# Tuning a minibinder against a bS18 acetyltransferase

The starting design, a 64-residue minibinder, laid two helices against the strands of its target, [ribosomal protein bS18]-alanine N-acetyltransferase from Gammaproteobacteria.

Target sequence: MPLIRSATPADIPAMLQIEQAANSHPWSEGTFSTCFGERYFNAVLMDDNDEVIGFYIGEKVAVEASLFNIGLLPEAQGKGYGQQLLQHFIAQAQDLGALDCWLEVRQSNANAIKLYEKCGFIQTGLRPGYYPTATGREDAILMALPLG

Starting binder: QLTPEQEAAIIKAIKRRLKRHGITRLLPLPDGGVEEVVLNADMSDEEVKELFRRYREYLERANQ

A model of the two together, with the target as the first chain:
């Protein structure tokens, strides 16, 4: 039985709930709503009770796939599910003909950076002051995974 | 540490992205500070490779 399936707009309430629970600066409902056009490939992770416990938002433009967001309910973290979601994103990007995957992540998000490196992403640089914080701004780490 | 094959692949990925977008890098300074540098599509492969190598060295020091 598959644990990961394509997301639809009907999944937005669950994605928003996960985002609000897991992210200090969560996306808005409006932002999620803009991510369901032809260029997007999104997925949700289901638990044994058919409840959505994780998601990713992916975009493919030309030969570039981008991971715009990935999230897990806090209680679902630390169980290898982030790696499963990310591996699914990578496989879908390959199937769509992407040559590279790219992502951006808060420099403070050490756990996410470790996950991405475990899956083969390489830190390539920074976008200074890209993300807001409570007292100012923090840098985004740019990471890439060449696919072939 | 990256193999030569991995390094070549990542430089190609960076070059493809530069043709579509600019990429900003922080470069280490001798005194331990950092400097913002904007990469662009006019840079040669060797220039991009050297800046990437300097950035990777910075990350190694920061992770100690």
């Amino acid at each position: 039985m598959p644990l990961i399936r394509s997301a639809t707009p009907a999944d937005i309430p669950a994605m928003l709930q996960i985002e609000q629970a897991a992210n200090s600066h969560p996306w808005s409902e409006g932002t999620f709503s803009t991510c369901f056009g032809e260029r997007y490939f999104n997925a949700v992770l289901m638990d044994d009770n058919d409840e959505v416990i994780g998601f990713y938002i992916g975009e493919k433009v030309a030969v570039e796939a981008s991971l715009f967001n990935i999230g897990l309910l806090p209680e679902a973290q630390g169980k290898g599910y982030g790696q499963q979601l990310l591996q699914h994103f990578i496989a879908q990007a390959q199937d769509l003909g992407a040559l590279d995957c790219w992502l951006e992540v808060r420099q403070s998000n050490a756990n996410a950076i470790k996950l991405y490196e475990k899956c083969g992403f390489i830190q390539t640089g920074l976008r200074p002051g890209y993300y807001p914080t409570a007292t100012g701004r923090e840098d985004a780490i740019l990471m890439a995974l060449p696919l072939g | 540490q990256l193999t030569p094959e991995q390094e070549a692949a990542i430089i190609k990925a960076i070059k493809r992205r530069l043709k579509r977008h600019g990429i900003t890098r922080l470069l280490p300074l001798p005194d331990g500070g950092v400097e913002e540098v904007v990469l662009n599509a006019d840079m040669s492969d060797e220039e991009v490779k050297e800046l990437f190598r300097r950035y990777r060295e910075y990350l190694e020091r920061a992770n100690q």

Residues below are the binder's unless labelled as the target's. In the first helix, Ile10 rested on target Ile122, Thr124, Ala144 and Pro146, while Arg16, Arg17 and Arg20 paired with acidic target side chains. The second helix contributed Phe52, Tyr55 and Leu59.

All structures and outcomes here come from computational modelling of the interface, not from measurement. Each round was made from, and compared with, the incumbent, the best design so far.

## Round 1: Arg17 to Val, Leu26 to Trp

Arg17 formed salt bridges with target Glu64 and Glu104 and leaned on target Trp102; Leu26 grazed target Leu126. The pair was expected to reduce affinity sharply.

Trp26 gained a backbone hydrogen bond to target Leu126 and packing against it and target Pro128, while Arg25 reached target Leu142. Val17 kept only target Trp102, so losing polar contact with the glutamates may have outweighed those gains.

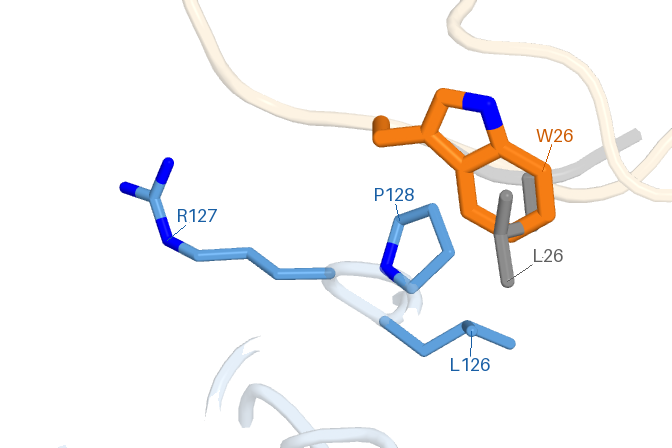
Leu26 to Trp by target Leu126 and Pro128, with the old binder laid onto the new pose (old side chain gray, new orange, target blue). In every panel, a dashed line is a polar contact in that particular model; the text follows the consensus of the predictions, so the two can differ.

## Round 2: Arg17 to His, Tyr55 to Phe

Arg17 bridged the target glutamates, and Tyr55 covered target Gln123 through Leu126, hydrogen-bonding to the target Gly125 backbone. Predicted affinity hardly moved, and the incumbent stayed.

His17 hydrogen-bonded to target Glu64 and still touched target Trp102. Phe55 kept the packing without the hydrogen bond, suggesting that the ring mattered more than the hydroxyl.

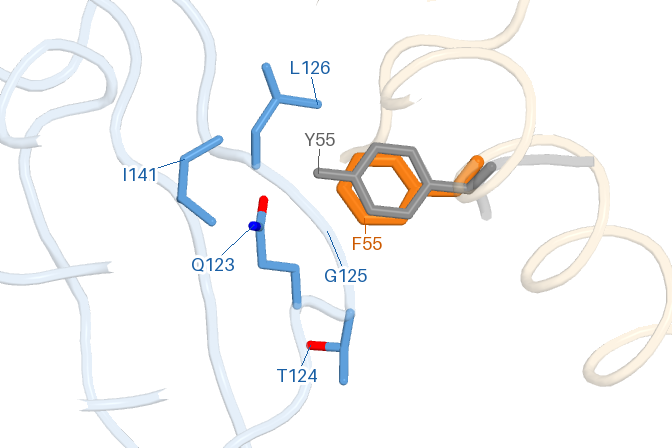
Tyr55 to Phe against target Gln123 through Leu126.

## Round 3: Tyr55 to Arg, Leu59 to Arg

Tyr55 lay along the target strand, with Leu59 against target Gln123. A large loss of affinity was expected.

The variant could not be placed reliably. Flexible, charged arginines were probably poor substitutes on this uncharged stretch.

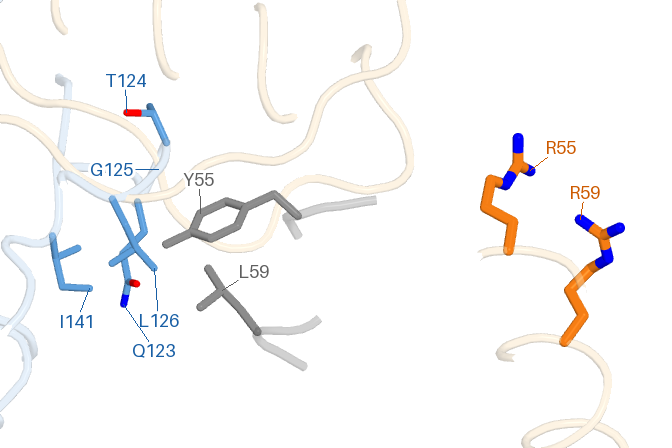
Tyr55 to Arg and Leu59 to Arg near target Gln123 through Leu126, overlaid on the earlier pose.

## Round 4: Ala9 to Phe, Leu59 to Thr

Ala9 touched target Pro146, and Leu59 touched target Gln123. These changes were expected to reduce affinity greatly.

No dependable pose emerged. Phenylalanine may have crowded the proline, or threonine may have been too short to replace leucine.

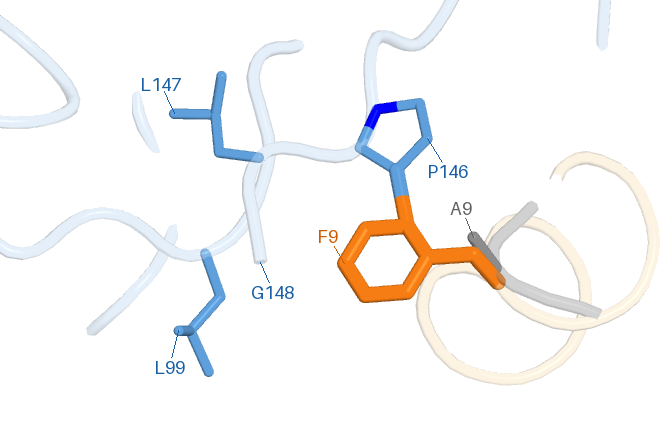
Ala9 to Phe near target Leu99 and Pro146.

## Round 5: Ala13 to Asn, Ile14 to Pro, Ile23 to Leu

Ala13 sat against target Asp100 and Ile14 against target Thr124; Ile23 had no consistent partner. Expected affinity fell steeply.

The binding mode became uncertain. Proline was the main suspect, since it interrupts a helix's backbone hydrogen bonding.

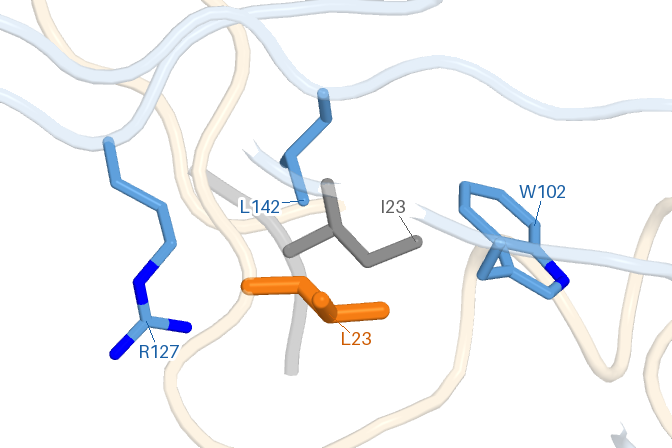
Ile23 to Leu near target Trp102 and Leu142, overlaid on the earlier pose.

## Round 6: Arg17 to His, Arg25 to Gln, Glu36 to Gln

Arg17 paired with the target glutamates. Arg25, in the first strand, brushed target Gly125 and Leu126, and Glu36, in the second, brushed target Pro128. The combination was expected to enhance affinity greatly and became the incumbent.

His17 hydrogen-bonded to target Glu64 and Arg127, Gln25 bonded to the target Thr124 backbone, and Gln36 remained peripheral. Ile23 now met target Trp102 and Leu142, and Thr24 met target Leu126, although Phe52 lost target Thr124 and Tyr55 lost target Leu126. Closer seating of the first strand was a plausible explanation, but no change was isolated.

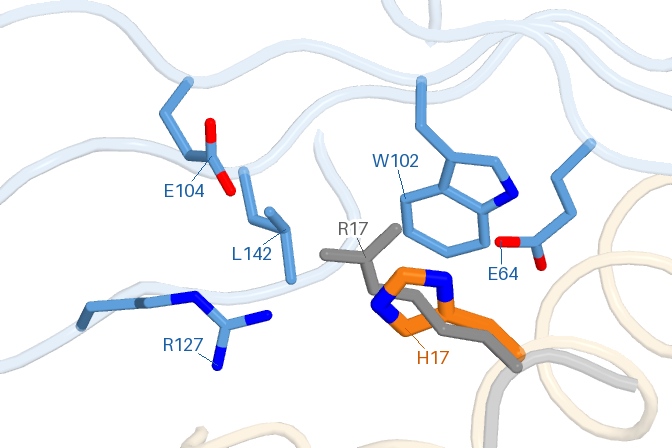
Arg17 to His among target Glu64, Trp102 and Arg127.

## Round 7: Leu2 to Tyr, Ile14 to Pro, Arg20 to His

Leu2 contacted target Ile122, Ile14 contacted target Thr124, and Arg20 formed a salt bridge with target Glu64. The prediction was for much weaker binding.

Modelling gave no trustworthy pose. As in round 5, proline could have disrupted the helix, and histidine would probably weaken the charge pair.

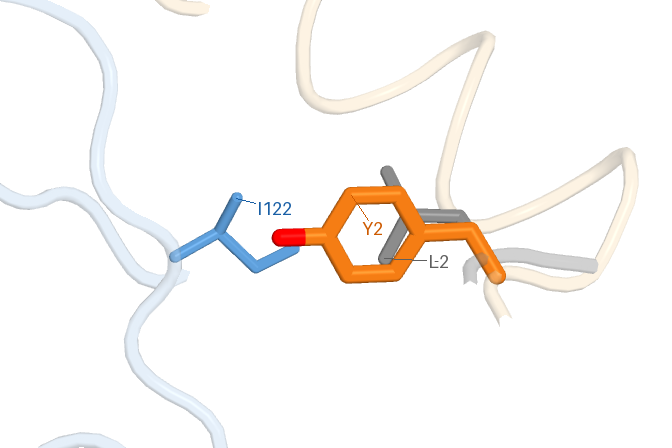
Leu2 to Tyr beside target Ile122, overlaid on the earlier pose.

## Round 8: His17 to Arg, Thr24 to Val

His17 bonded to target Glu64 and Arg127. Thr24 shared a backbone hydrogen bond with target Leu126 and nestled against it and target Pro128. Affinity was expected to stay about level, so neither change was kept.

Arg17 recovered its salt bridges but approached the like-charged target Arg127. Val24 preserved threonine's contacts, presumably because it has a similar shape and the bond used only backbone atoms.

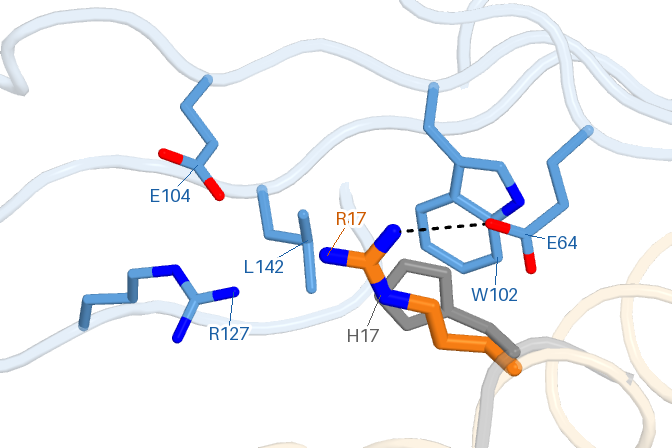
His17 to Arg near target Glu64, Glu104 and Arg127.

## Round 9: Arg16 to Leu, His17 to Trp

Arg16 lay against target Leu99 and paired with target Asp100; His17 engaged target Glu64, Trp102 and Arg127. Together, the changes were expected to reduce affinity severely.

The complex could not be modelled with confidence. Leucine cannot form a salt bridge, and tryptophan may have been too bulky for its polar surroundings.

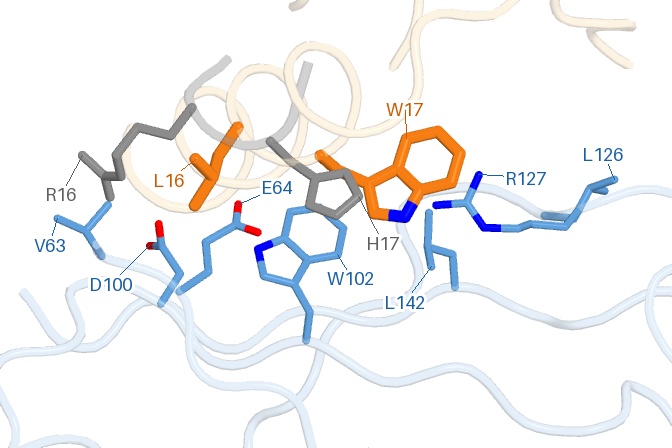
Arg16 to Leu and His17 to Trp near target Glu64, Asp100 and Trp102, overlaid on the earlier pose.

## Round 10: His17 to Arg, Gln36 to Glu

His17 bonded to target Glu64 and Arg127, while Gln36 skimmed target Pro128. Restoring the original residues left expected affinity essentially unchanged, and the incumbent stood.

Arg17 again bridged target Glu64 and Glu104, and Glu36 stayed marginal. Of the round 6 changes only Gln25 remained, making it the likeliest source of that gain.

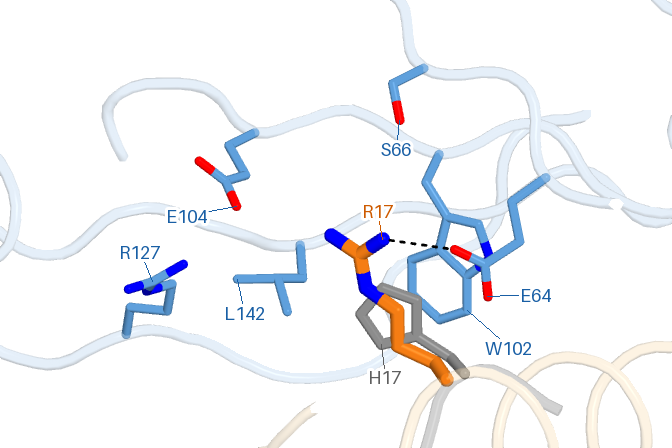
His17 to Arg by target Glu64, Trp102 and Glu104.

## Round 11: His21 to Glu, Leu26 to Arg

His21, in the loop after the first helix, made glancing contact with target Arg127; Leu26 rested on target Leu126. This pair was expected to enhance affinity and was carried forward.

Glu21 formed a salt bridge with target Arg127. Arg26 formed one with target Asp139 while still touching target Leu126. His17 lost its backbone hydrogen bond to target Glu64, but the matched charges apparently more than compensated; their separate shares were unknown.

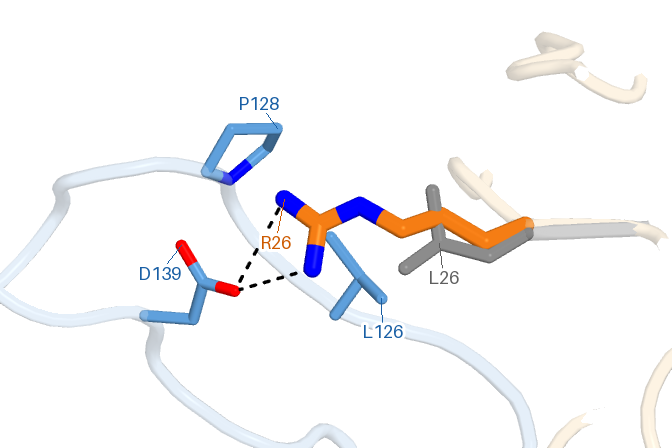
Leu26 to Arg near target Leu126 and Asp139.

## Round 12: Ile14 to Arg, Phe52 to Ile, Leu59 to Lys

The old side chains met target Thr124, Ile122 and Gln123, respectively. Predicted affinity dropped heavily.

No convincing pose was found. Adding charges and removing an aromatic ring probably spoiled the nonpolar face that the helices presented to this strand.

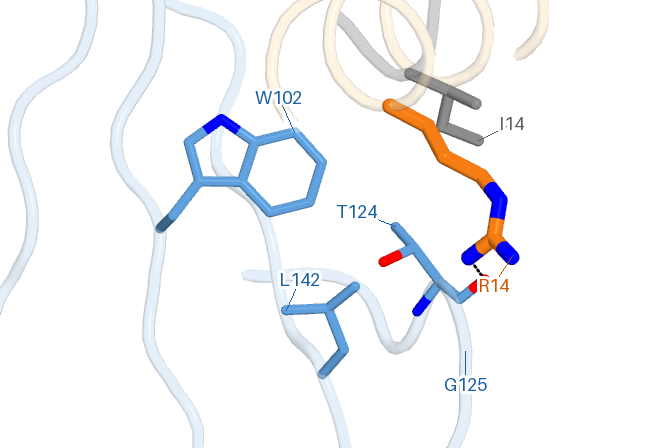
Ile14 to Arg near target Trp102, Thr124 and Leu142.

## Round 13: Gln6 to Arg, Pro28 to Leu

Neither Gln6, in the first helix, nor Pro28, in the first strand, touched the target consistently. The changes were expected to reduce affinity by a wide margin.

Arg6 hydrogen-bonded to the target Gly120 backbone and lay against target Ile122, while Leu28 found no steady partner. These contacts did not explain the loss.

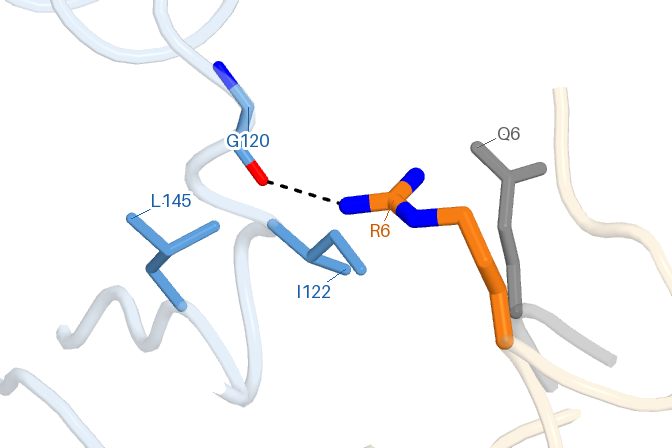
Gln6 to Arg beside target Gly120 and Ile122.

## Round 14: Ala13 to Ile, Ile14 to Phe, Gln36 to Ile

Ala13 touched target Asp100, Ile14 touched target Thr124, and Gln36 skimmed target Pro128. Far lower affinity was expected.

Ile13 additionally reached target Trp102, Ala144 and Pro146, Phe14 kept target Thr124, and Ile36 had no steady contact. However, Ile10 lost target Ala144 and Pro146, and Phe52 lost target Ile122. The added bulk seemed to displace existing packing.

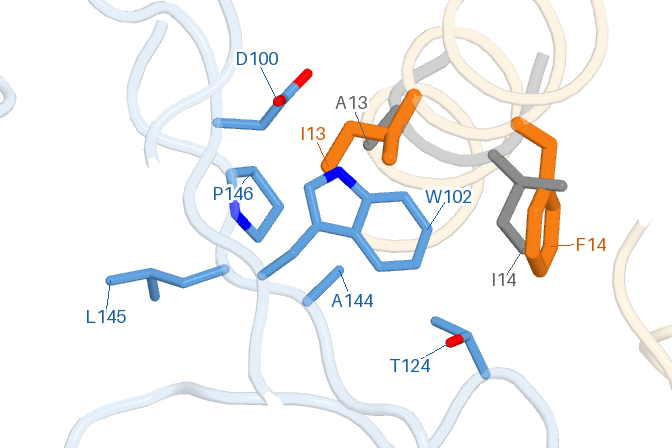
Ala13 to Ile and Ile14 to Phe near target Asp100, Trp102 and Thr124.

## Round 15: Gln6 to Arg, Leu27 to Val

Gln6 and the strand residue Leu27 both lacked stable target contacts. No appreciable shift in affinity was expected, and the incumbent remained.

Arg6 repeated its round 13 contacts, and Val27 made none consistently. That pointed to Pro28 to Leu as the earlier problem, perhaps because proline helped shape the binder's strand.

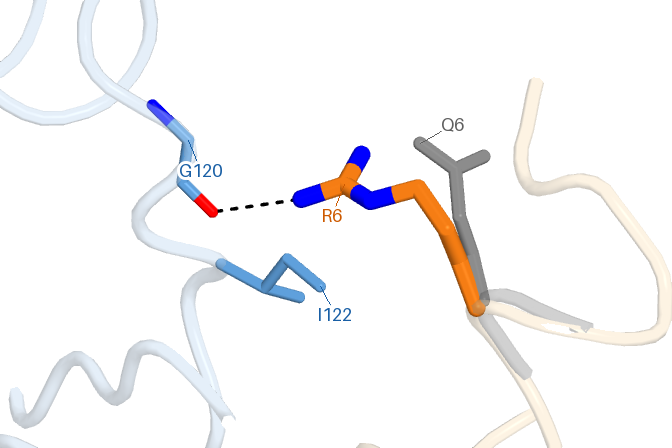
Gln6 to Arg with target Gly120 and Ile122.

## Round 16: Arg20 to Gln, Glu21 to Arg, Leu59 to Met

Arg20 paired with target Glu64, Glu21 paired with target Arg127, and Leu59 leaned on target Gln123. The set was expected to reduce affinity dramatically.

Gln20 and Met59 only grazed their former partners, and Arg21 put positive charge beside target Arg127. Lost salt bridges and new repulsion were the likely causes.

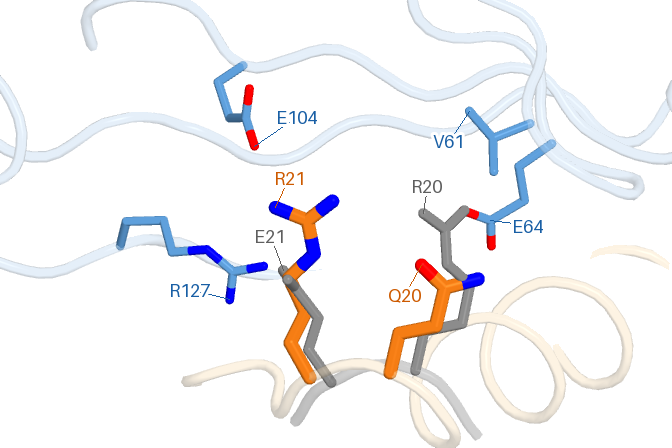
Arg20 to Gln and Glu21 to Arg near target Glu64 and Arg127.

## The final design and what this target wants

The best design came from round 11. It carried Arg17 to His, His21 to Glu, Arg25 to Gln, Leu26 to Arg and Glu36 to Gln, had a confidently modelled interface, and was expected to bind far more tightly than the start.

Final binder: QLTPEQEAAIIKAIKRHLKREGITQRLPLPDGGVEQVVLNADMSDEEVKELFRRYREYLERANQ

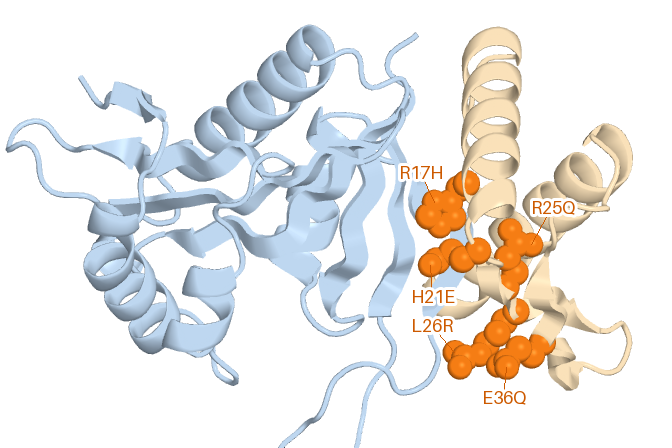
The whole complex, with the target pale blue, the binder pale orange and the changed side chains as orange spheres.

The predictions favored a snug, largely nonpolar face over target Ile122 through Leu126, Ala144 and Pro146: small residues at 9 and 13, aliphatic ones at 2, 10, 14 and 59, and aromatic rings at 52 and 55. In the first strand, they favored Ile23 against target Trp102 and Leu142, threonine or valine at 24 alongside target Leu126, and Gln25 bonding to the target backbone.

Around that face, the models preferred complementary charges: Arg16 for target Asp100, Arg20 for target Glu64, Glu21 for target Arg127 and Arg26 for target Asp139. Either histidine or arginine served at 17.

Since changes came in groups, the warnings are inferences. The predictions argued against proline in the first helix, extra bulk at 9, 13 or 14, charges at 14, 55 or 59, valine or tryptophan at 17, positive charge at 21, and leucine in place of Pro28.